A Minibinder on the Helical Face of a Vibrio HPt Domain

The target was an HPt domain-containing protein from Vibrio. HPt domains relay phosphate groups in bacterial signalling.

Target sequence: MDEFNLLQNDKIVSLSAQVGEEMMSALLDLFKQELQQYIGQVESIDINSQTREQIARTCHAIKGSAPSFGAILLTEKAAEMDGFYKQQRFSEFDQQCAGLLSILRRTVYKLEQLQQQLR
Starting binder sequence: MSSSEERERRRRLKRKLEEELEEIEEALEKGEKIDIDEFEELVDLVGEFNPGVYNLLRHHFDGLKEDEGREIDYQDDQERLLRQMKVIVEYSQ

Predicted starting complex, target first:
């Protein structure tokens, strides 16, 4: 069940049917590149007020881009962390950073598998 | 309108969208702020050009708009959505 919510293949297939394979491949490449940048940001973390703010902006960006690709688990984690940051619940925010990194890495891995299958 | 006239009109619209997207990209690279309502108009024009992507673009844009009242810099988010729109226009017939 969690793997289904990591990247919903049905949503990607439906979108690909609507926009065509070439456009879908380009959009998936952009999404993967964004997630890889976010992994780099989160991996290097020494948590302080400035790095929390940077991760919170990353969570906000994920909330915008990830739902359309069916990355439900990533979207939910990002929304939870963005909420904690806005409420100044920093201990709870910090506790979620490792989970965010794990979900980011798993989502990129699944995107790479999907792209190989579509080749 | 004839089929030939419609194809010509569509080619002109695509070129206009490409030009506007490039102008917005240049403005963002210079650090200029793009009004959120003007950016929404651009999103709507791209969605009209390719209705198959409208829901994708609308959802992404709505996420941007969620933070409008916090006086934070949305430039990175606008750049990401702009990159999506450039791909969409490039691959649209």
């Amino acid at each position: 069940m969690d793997e289904f919510n990591l990247l919903q293949n049905d949503k990607i297939v439906s979108l690909s049917a609507q926009v065509g394979e070439e456009m879908m491949s380009a959009l998936l490449d952009l999404f993967k590149q964004e997630l890889q940048q976010y992994i780099g940001q989160v991996e290097s973390i020494d948590i302080n007020s400035q790095t929390r703010e940077q991760i919170a902006r990353t969570c906000h960006a994920i909330k915008g881009s990830a739902p359309s690709f069916g990355a439900i688990l990533l979207t939910e984690k990002a929304a939870e962390m963005d909420g904690f940051y806005k409420q100044q619940r920093f201990s709870e925010f910090d506790q979620q950073c490792a989970g965010l990194l794990s979900i980011l890495r798993r989502t990129v891995y699944k995107l790479e598998q999907l792209q190989q299958q579509l080749r | 309108m004839s089929s030939s006239e419609e194809r010509e009109r569509r080619r002109r619209l695509k070129r206009k969208l490409e030009e506007e997207l490039e102008e917005i990209e240049e403005a963002l690279e210079k650090g200029e702020k793009i009004d959120i309502d003007e950016f929404e108009e651009l999103v709507d024009l791209v969605g009209e050009f390719n209705p198959g992507v409208y829901n994708l673009l609308r959802h992404h844009f709505d996420g941007l708009k969620e933070d409008e009242g916090r006086e934070i810099d949305y430039q990175d988010d606008q750049e990401r959505l702009l990159r999506q729109m450039k791909v969409i226009v490039e691959y649209s017939q």

Structures and binding outcomes alike were computed here; none of them was measured.

The binder sat on a helical face of the target. One part of that face was largely greasy, with Leu15, Val19, Met23, Ala26, Leu27, Leu30 and Phe69. Another was more polar, with Glu34, Arg57, His60, Lys63 and Ser65. The starting binder met the site mainly through its third and fourth helices and the loops beside them. Each candidate below was built on the best design so far and compared with it.

The first candidate was Asp67→Ser/Arg83→Lys. In helix 3, Asp67 hydrogen-bonded to target His60 and formed a salt bridge with target Lys86, while Arg83 in helix 4 lay against target Leu30. The edits were predicted to make the binder bind the target no differently, and the starting design was kept. Ser67 lost the salt bridge but still hydrogen-bonded to His60, and Lys83 still covered Leu30, which may be why little changed.

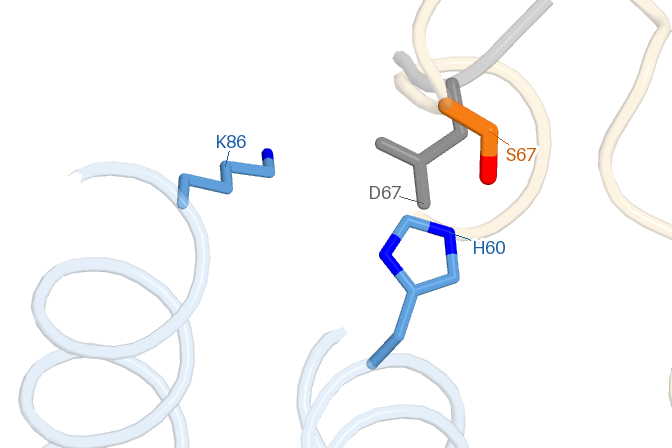
Asp67→Ser beside target His60 and Lys86, with the old side chain gray, the new one orange and the target's residues blue. Dashes in these pictures mark polar contacts in a single prediction; some don't hold up in repeat predictions, and the text doesn't count them.

The next candidate was Leu64→Ala/Asp77→Tyr. Both old residues sat loosely near target His60, and Asp77 also neared Ala61. This variant was predicted to be a worse binder than the best design so far, so it was dropped. Ala64 had no lasting contact with the target, and Tyr77 rested on target Gly64. The smaller side chain at 64 or the lost acid at 77 may have cost something, but the pair cannot be separated.

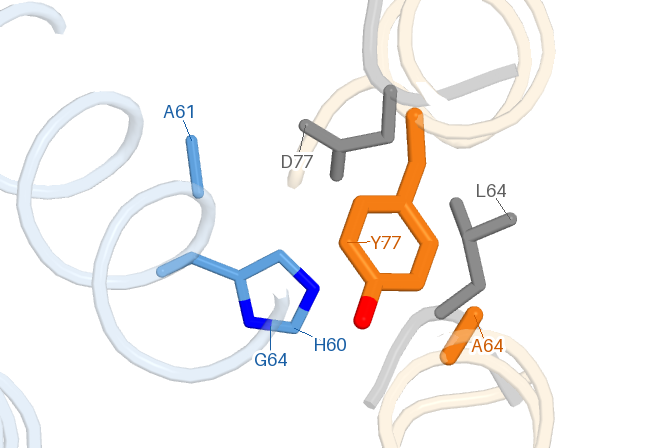
Asp77→Tyr and Leu64→Ala near target His60, Ala61 and Gly64.

Arg83→Lys returned, now joined to Gln84→Tyr. Arg83 covered target Leu30; Gln84, also in helix 4, only brushed Leu27, Leu30 and Phe69. Predicted binding under these edits was improved, and both were carried forward. Lys83 kept its place on Leu30, while Tyr84 settled against Leu30, Ser65 and Phe69 and hydrogen-bonded to target Glu34. A side chain both aromatic and polar probably suited this mixed pocket, though the two edits were scored together.

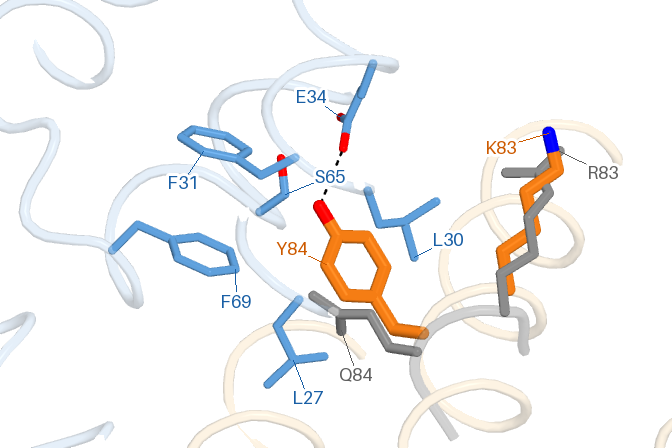
Gln84→Tyr and Arg83→Lys around target Leu27, Leu30, Glu34, Ser65 and Phe69.

The following candidate was Val53→Gln/Lys83→Arg. Val53, in a loop, packed on target Val19, and Lys83 on Leu30. With these edits in place, binding was expected to fall, and neither was kept. Gln53 touched both Val19 and Met23, and Arg83 stayed on Leu30, but Ile88 lost its contact with Met23 and Asp77 its hydrogen bond to target His60. A polar amide may be a poor match for the greasy surface near position 53.

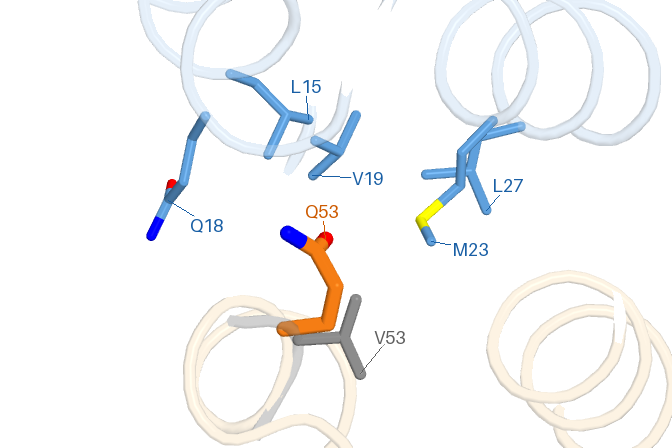
Val53→Gln near target Leu15, Val19, Met23 and Leu27.

Arg80→Ile/Tyr84→Leu came next, both in helix 4. Arg80 hydrogen-bonded to target Tyr38 and leaned on Ala61; Tyr84 made the contacts described above. The modelled effect was to make the binder bind the target worse, and the best design so far stood. Ile80 kept only Ala61, and Leu84 only Leu30. Neither new side chain can hydrogen-bond, so the lost links to Tyr38 and Glu34 are a plausible cause.

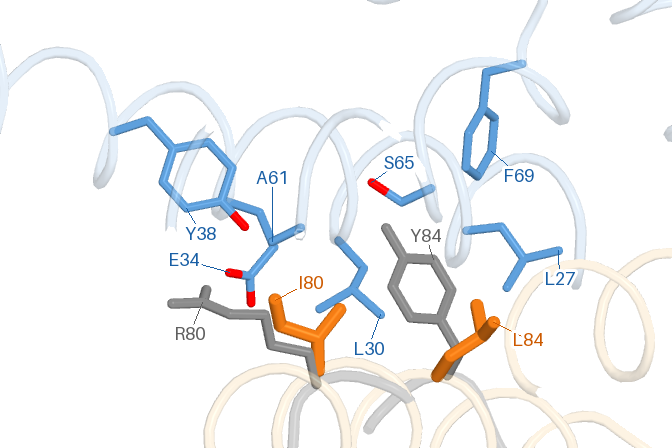
Tyr84→Leu and Arg80→Ile among target Leu30, Glu34, Tyr38, Ala61 and Phe69.

The candidate Val53→Glu/Ile88→Arg placed two charges where Val53 had covered target Val19 and Ile88, in helix 4, had covered Met23. The variant was computed to be a worse binder than the best design so far, and was set aside. Glu53 reached Leu15, Gln18 and Val19, and Arg88 still lay on Met23. Contact was not lacking, so the likelier problem is burying charge against greasy residues.

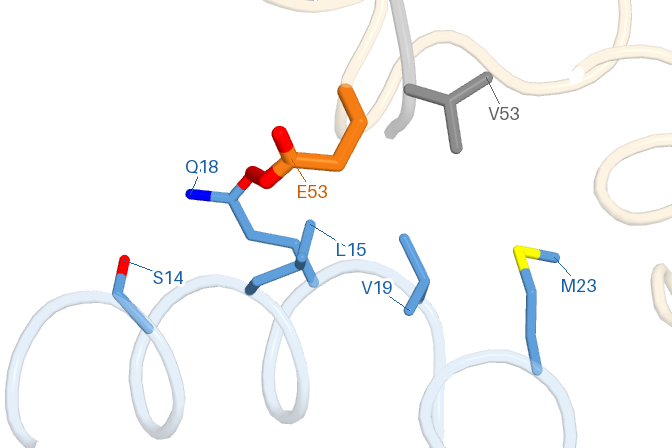
Val53→Glu near target Leu15, Gln18, Val19 and Met23.

Arg80→Trp/Tyr91→Trp brought in two large aromatics. Arg80 had its hydrogen bond to target Tyr38 and its contact with Ala61, while Tyr91, near the end of helix 4, packed on Glu22, Met23 and Ala26. Binding under these edits was predicted to be preserved, and they were not adopted. Trp80 moved to Leu30, Gln33, Glu34 and Gln37, and Trp91 held all three of Tyr91's partners. New contacts at 80 may have offset the old ones.

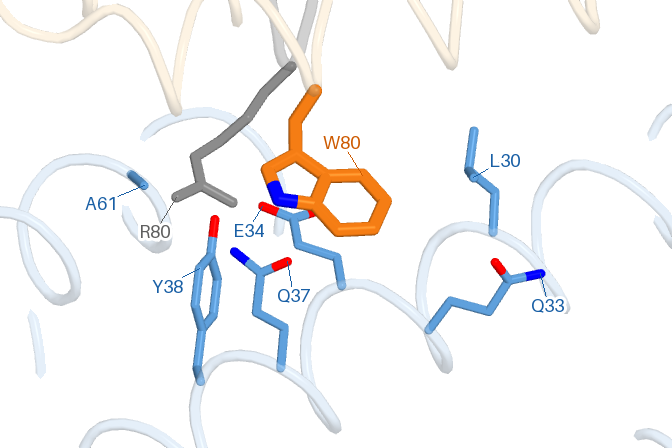
Arg80→Trp near target Leu30, Gln33, Glu34, Gln37, Tyr38 and Ala61.

The candidate Gly63→His/Arg70→Asp changed helix 3 and the loop after it. Gly63 only grazed target His60; Arg70 formed a salt bridge with target Asp82 but sat near the like-charged Lys86. With both edits in place, predicted binding rose, and they joined the best design so far. His63 hydrogen-bonded to target His60, including its backbone, and packed on His60, Lys63 and Gly64. Asp70 came loosely near target Arg57, and the binder's Asp73 gained a salt bridge to that arginine. The new polar side chain at 63 probably helped, but the share due to Asp70 is unknown.

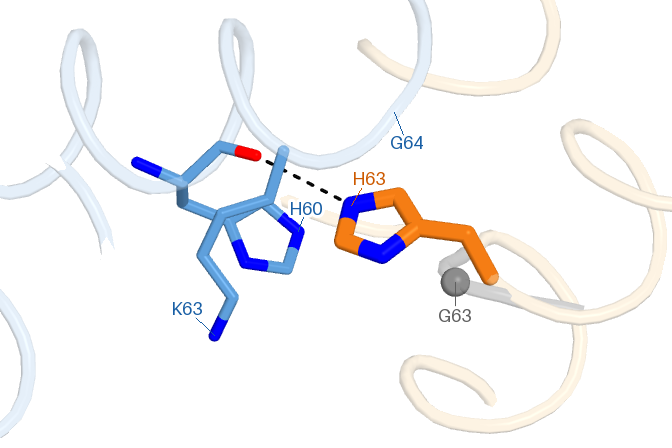
Gly63→His beside target His60, Lys63 and Gly64.

Ile72→Glu/Asp73→Asn followed, at the start of helix 4. Ile72 packed on target Arg57, and Asp73 paired with it while touching target His60. The edits were predicted to make the binder bind the target no differently, and the best design so far was unchanged. Glu72 took up a salt bridge with Arg57, though close to target Glu53, and Asn73 kept only His60. The negative charge facing Arg57 had in effect changed places, which may explain the even result.

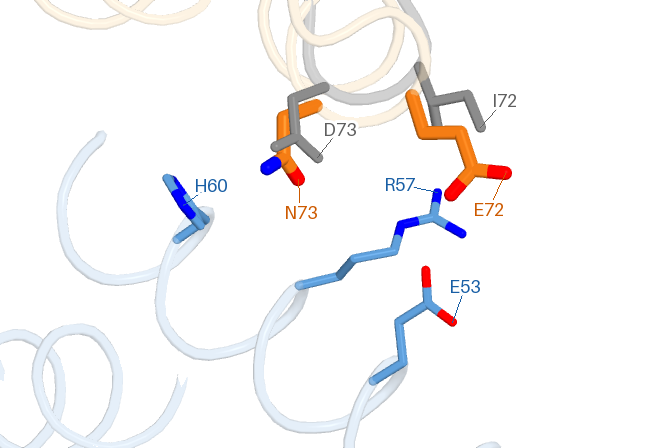
Asp73→Asn and Ile72→Glu around target Glu53, Arg57 and His60.

Leu56→Val/Asp67→Glu changed two helix 3 positions. Leu56 packed on target Ser68, and Asp67 hydrogen-bonded to target His60. The variant was modelled as a worse binder than the best design so far, and was not kept. Both new residues held the old partners, and Glu67 also packed on His60, but the binder's His59 lost target Pro67. The smaller valine may fill its space less well.

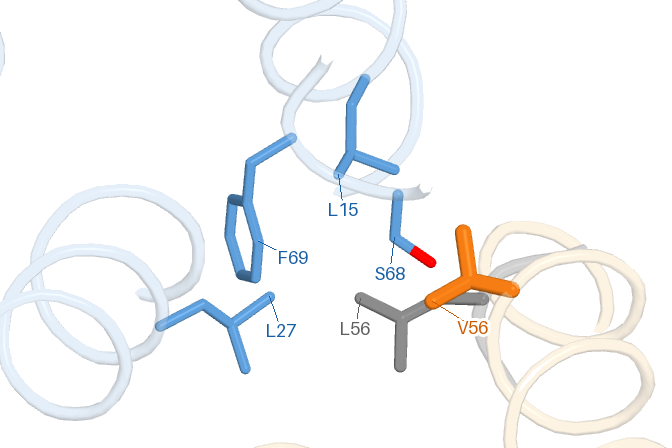
Leu56→Val near target Leu15, Leu27, Ser68 and Phe69.

In the candidate Ile72→Asp/Arg80→His, Ile72 had packed on target Arg57 and Arg80 on Ala61. Computed binding was preserved, and the best design so far stayed. Asp72 made no steady contact. His80 hydrogen-bonded to target Glu34 and to the backbone of Ala61, and Lys83 gained a salt bridge with Glu34. Those polar links may have balanced the contact lost at 72.

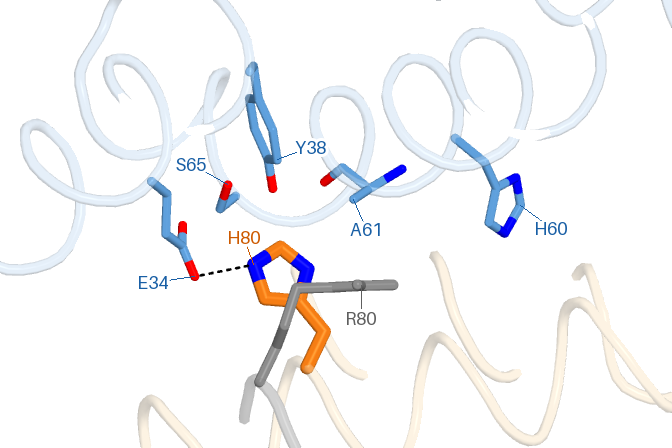
Arg80→His near target Glu34, Tyr38, His60, Ala61 and Ser65.

Val53→Met/Lys83→Leu made the surface greasier. Val53 now only skimmed target Val19 and Met23, while Lys83 covered Leu30. With these edits in place, binding was predicted to fall, and both were discarded. Met53 packed firmly on Val19, Met23 and Leu27, and Leu83 stayed on Leu30, so the direct contacts do not explain the drop. Losing the positive charge at 83 is one possible reason.

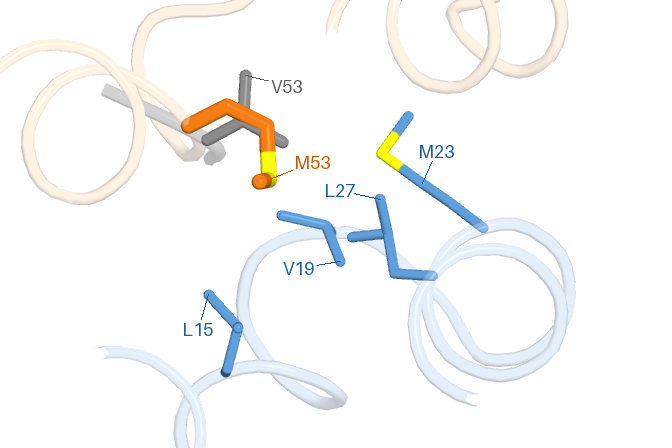
Val53→Met near target Leu15, Val19, Met23 and Leu27.

Next came Lys83→Glu/Ile88→Phe. Lys83 lay on target Leu30 and Ile88 on Met23. The edits were predicted to make the binder bind the target far worse, and they were rejected. Glu83 still touched Leu30, and Phe88 added Leu27 to Met23. The binder's Asp73, however, lost its salt bridge with target Arg57. Reversing the charge at 83, not far from target Glu34, may have been costly, though Phe88 could share the blame.

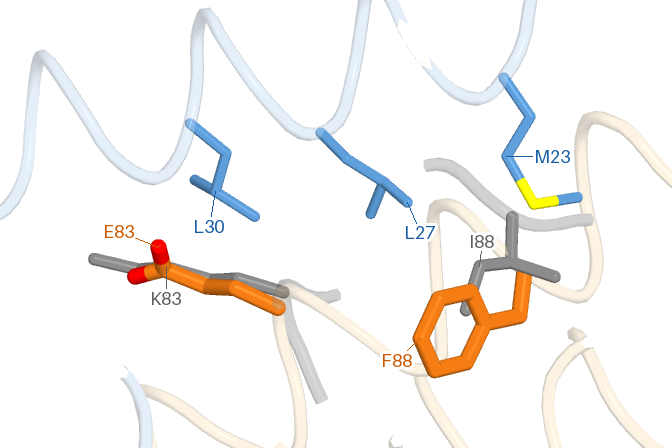
Ile88→Phe and Lys83→Glu near target Met23, Leu27 and Leu30.

Asn50→Glu/Tyr91→Phe paired a loop edit with one in helix 4. Asn50 barely reached target Met23; Tyr91 packed on Glu22, Met23 and Ala26. The variant was expected to be as good a binder as the best design so far, which was retained. Glu50 packed on Met23, and Phe91 kept all of Tyr91's contacts. The ring, rather than its hydroxyl, probably matters most at 91.

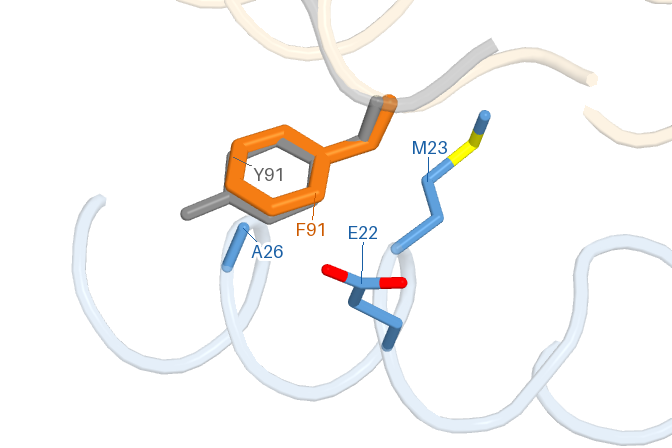
Tyr91→Phe against target Glu22, Met23 and Ala26.

Arg80→His came back, this time with Tyr84→Met. Arg80 rested on target Ala61, and Tyr84 packed on Leu30, Glu34, Ser65 and Phe69 with its hydrogen bond to Glu34. Predicted binding was impaired, and neither edit was carried on. His80 hydrogen-bonded to Glu34 and Tyr38, but Met84 only grazed Leu27 and Leu30. Since His80 had appeared in a candidate that held level, the loss of the polar aromatic at 84 is the likelier cause.

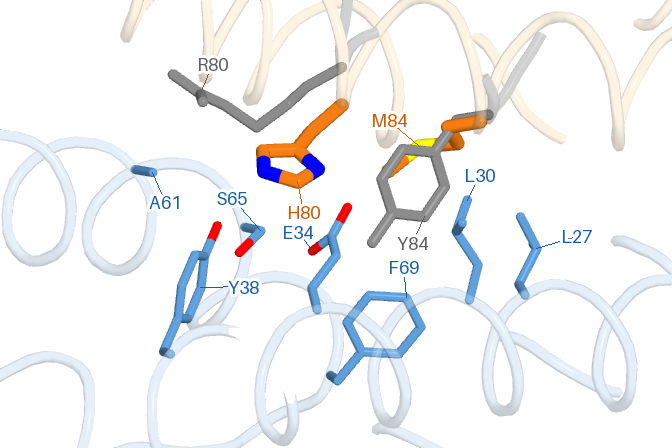
Tyr84→Met and Arg80→His around target Leu30, Glu34, Tyr38, Ala61, Ser65 and Phe69.

Val53→Phe/Tyr84→Arg altered the loop and helix 4 together. Val53 had only light contact with target Val19 and Met23, and Tyr84 had the contacts just listed. With the pair in place, modelled binding fell, and the best design so far held. Phe53 packed on Leu15, Val19, Met23 and Leu27, while Arg84 formed a salt bridge with Glu34 but left Leu30. These contacts look rich, and they do not explain the result.

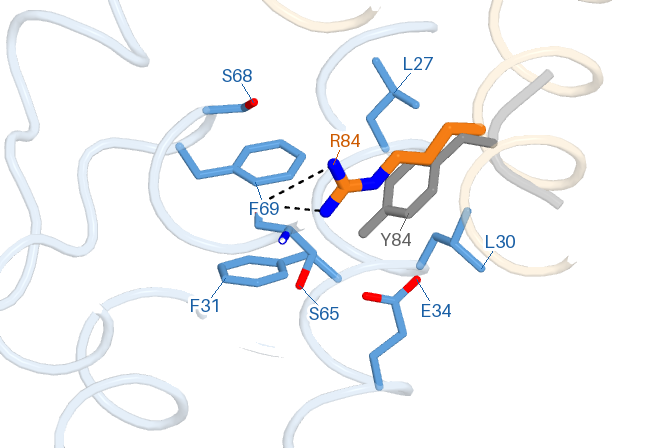
Tyr84→Arg near target Leu27, Leu30, Glu34, Ser65 and Phe69.

The last candidate was Leu56→Val/His60→Glu, both in helix 3. Leu56 packed on target Ser68, and the binder's own His60 on target Gly64. The edits were predicted to make the binder bind the target worse, and they were dropped. Val56 made only loose contacts, and Glu60 traded Gly64 for a hydrogen bond to Ser68. His63 also lost its hydrogen bonds to target His60, which may account for part of the decline.

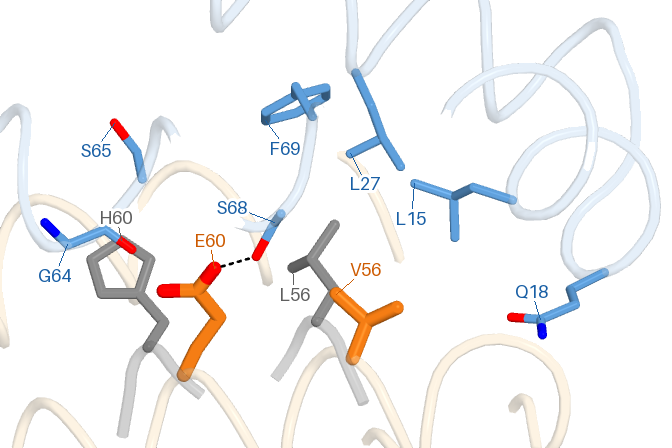
Leu56→Val and His60→Glu near target Leu15, Gln18, Gly64, Ser65 and Ser68.

The overall best was therefore the design carrying Gly63→His, Arg70→Asp, Arg83→Lys and Gln84→Tyr, predicted to bind better than the start.

Final binder sequence: MSSSEERERRRRLKRKLEEELEEIEEALEKGEKIDIDEFEELVDLVGEFNPGVYNLLRHHFDHLKEDEGDEIDYQDDQERLLKYMKVIVEYSQ

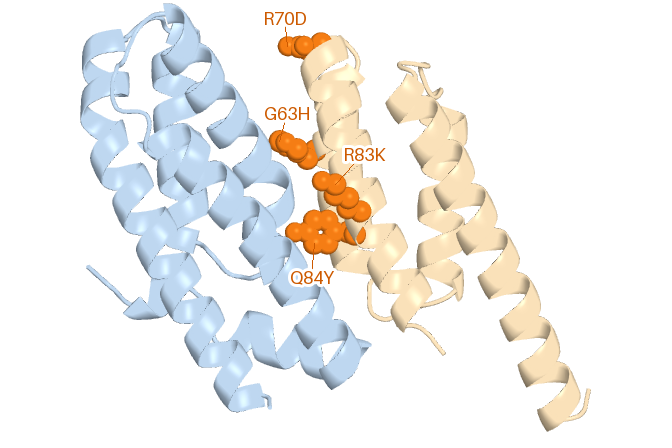
The whole final complex, with the target pale blue, the binder pale orange and the side chains that differ from the start as orange spheres.

Taken together, the predictions favor a binder that covers the greasy part of this target while answering its polar part. Position 84 appears to want tyrosine, which met Leu30 and Phe69 and hydrogen-bonded to Glu34; leucine, methionine and arginine all sat in weaker pairs. Position 83 favors a positive side chain over Leu30, since leucine and glutamate both came with losses, the latter a large one. Histidine at 63 is favored for its links to target His60, although it arrived together with Asp70. Around 72 and 73, an acid facing target Arg57 seems useful, and its exact position flexible.

Position 91 wants an aromatic ring against Met23 and Ala26, and tyrosine, tryptophan and phenylalanine all served. Position 80 tolerated tryptophan and histidine. Leucine at 56, valine at 53 and isoleucine at 88 are best left alone: every replacement tried there was part of a weaker pair, though the partner edits leave some doubt. The main things to avoid are charges placed against the greasy patch, a negative charge at 83, and the assumption that more contacts mean stronger binding, because several candidates gained contacts and were still predicted to bind worse.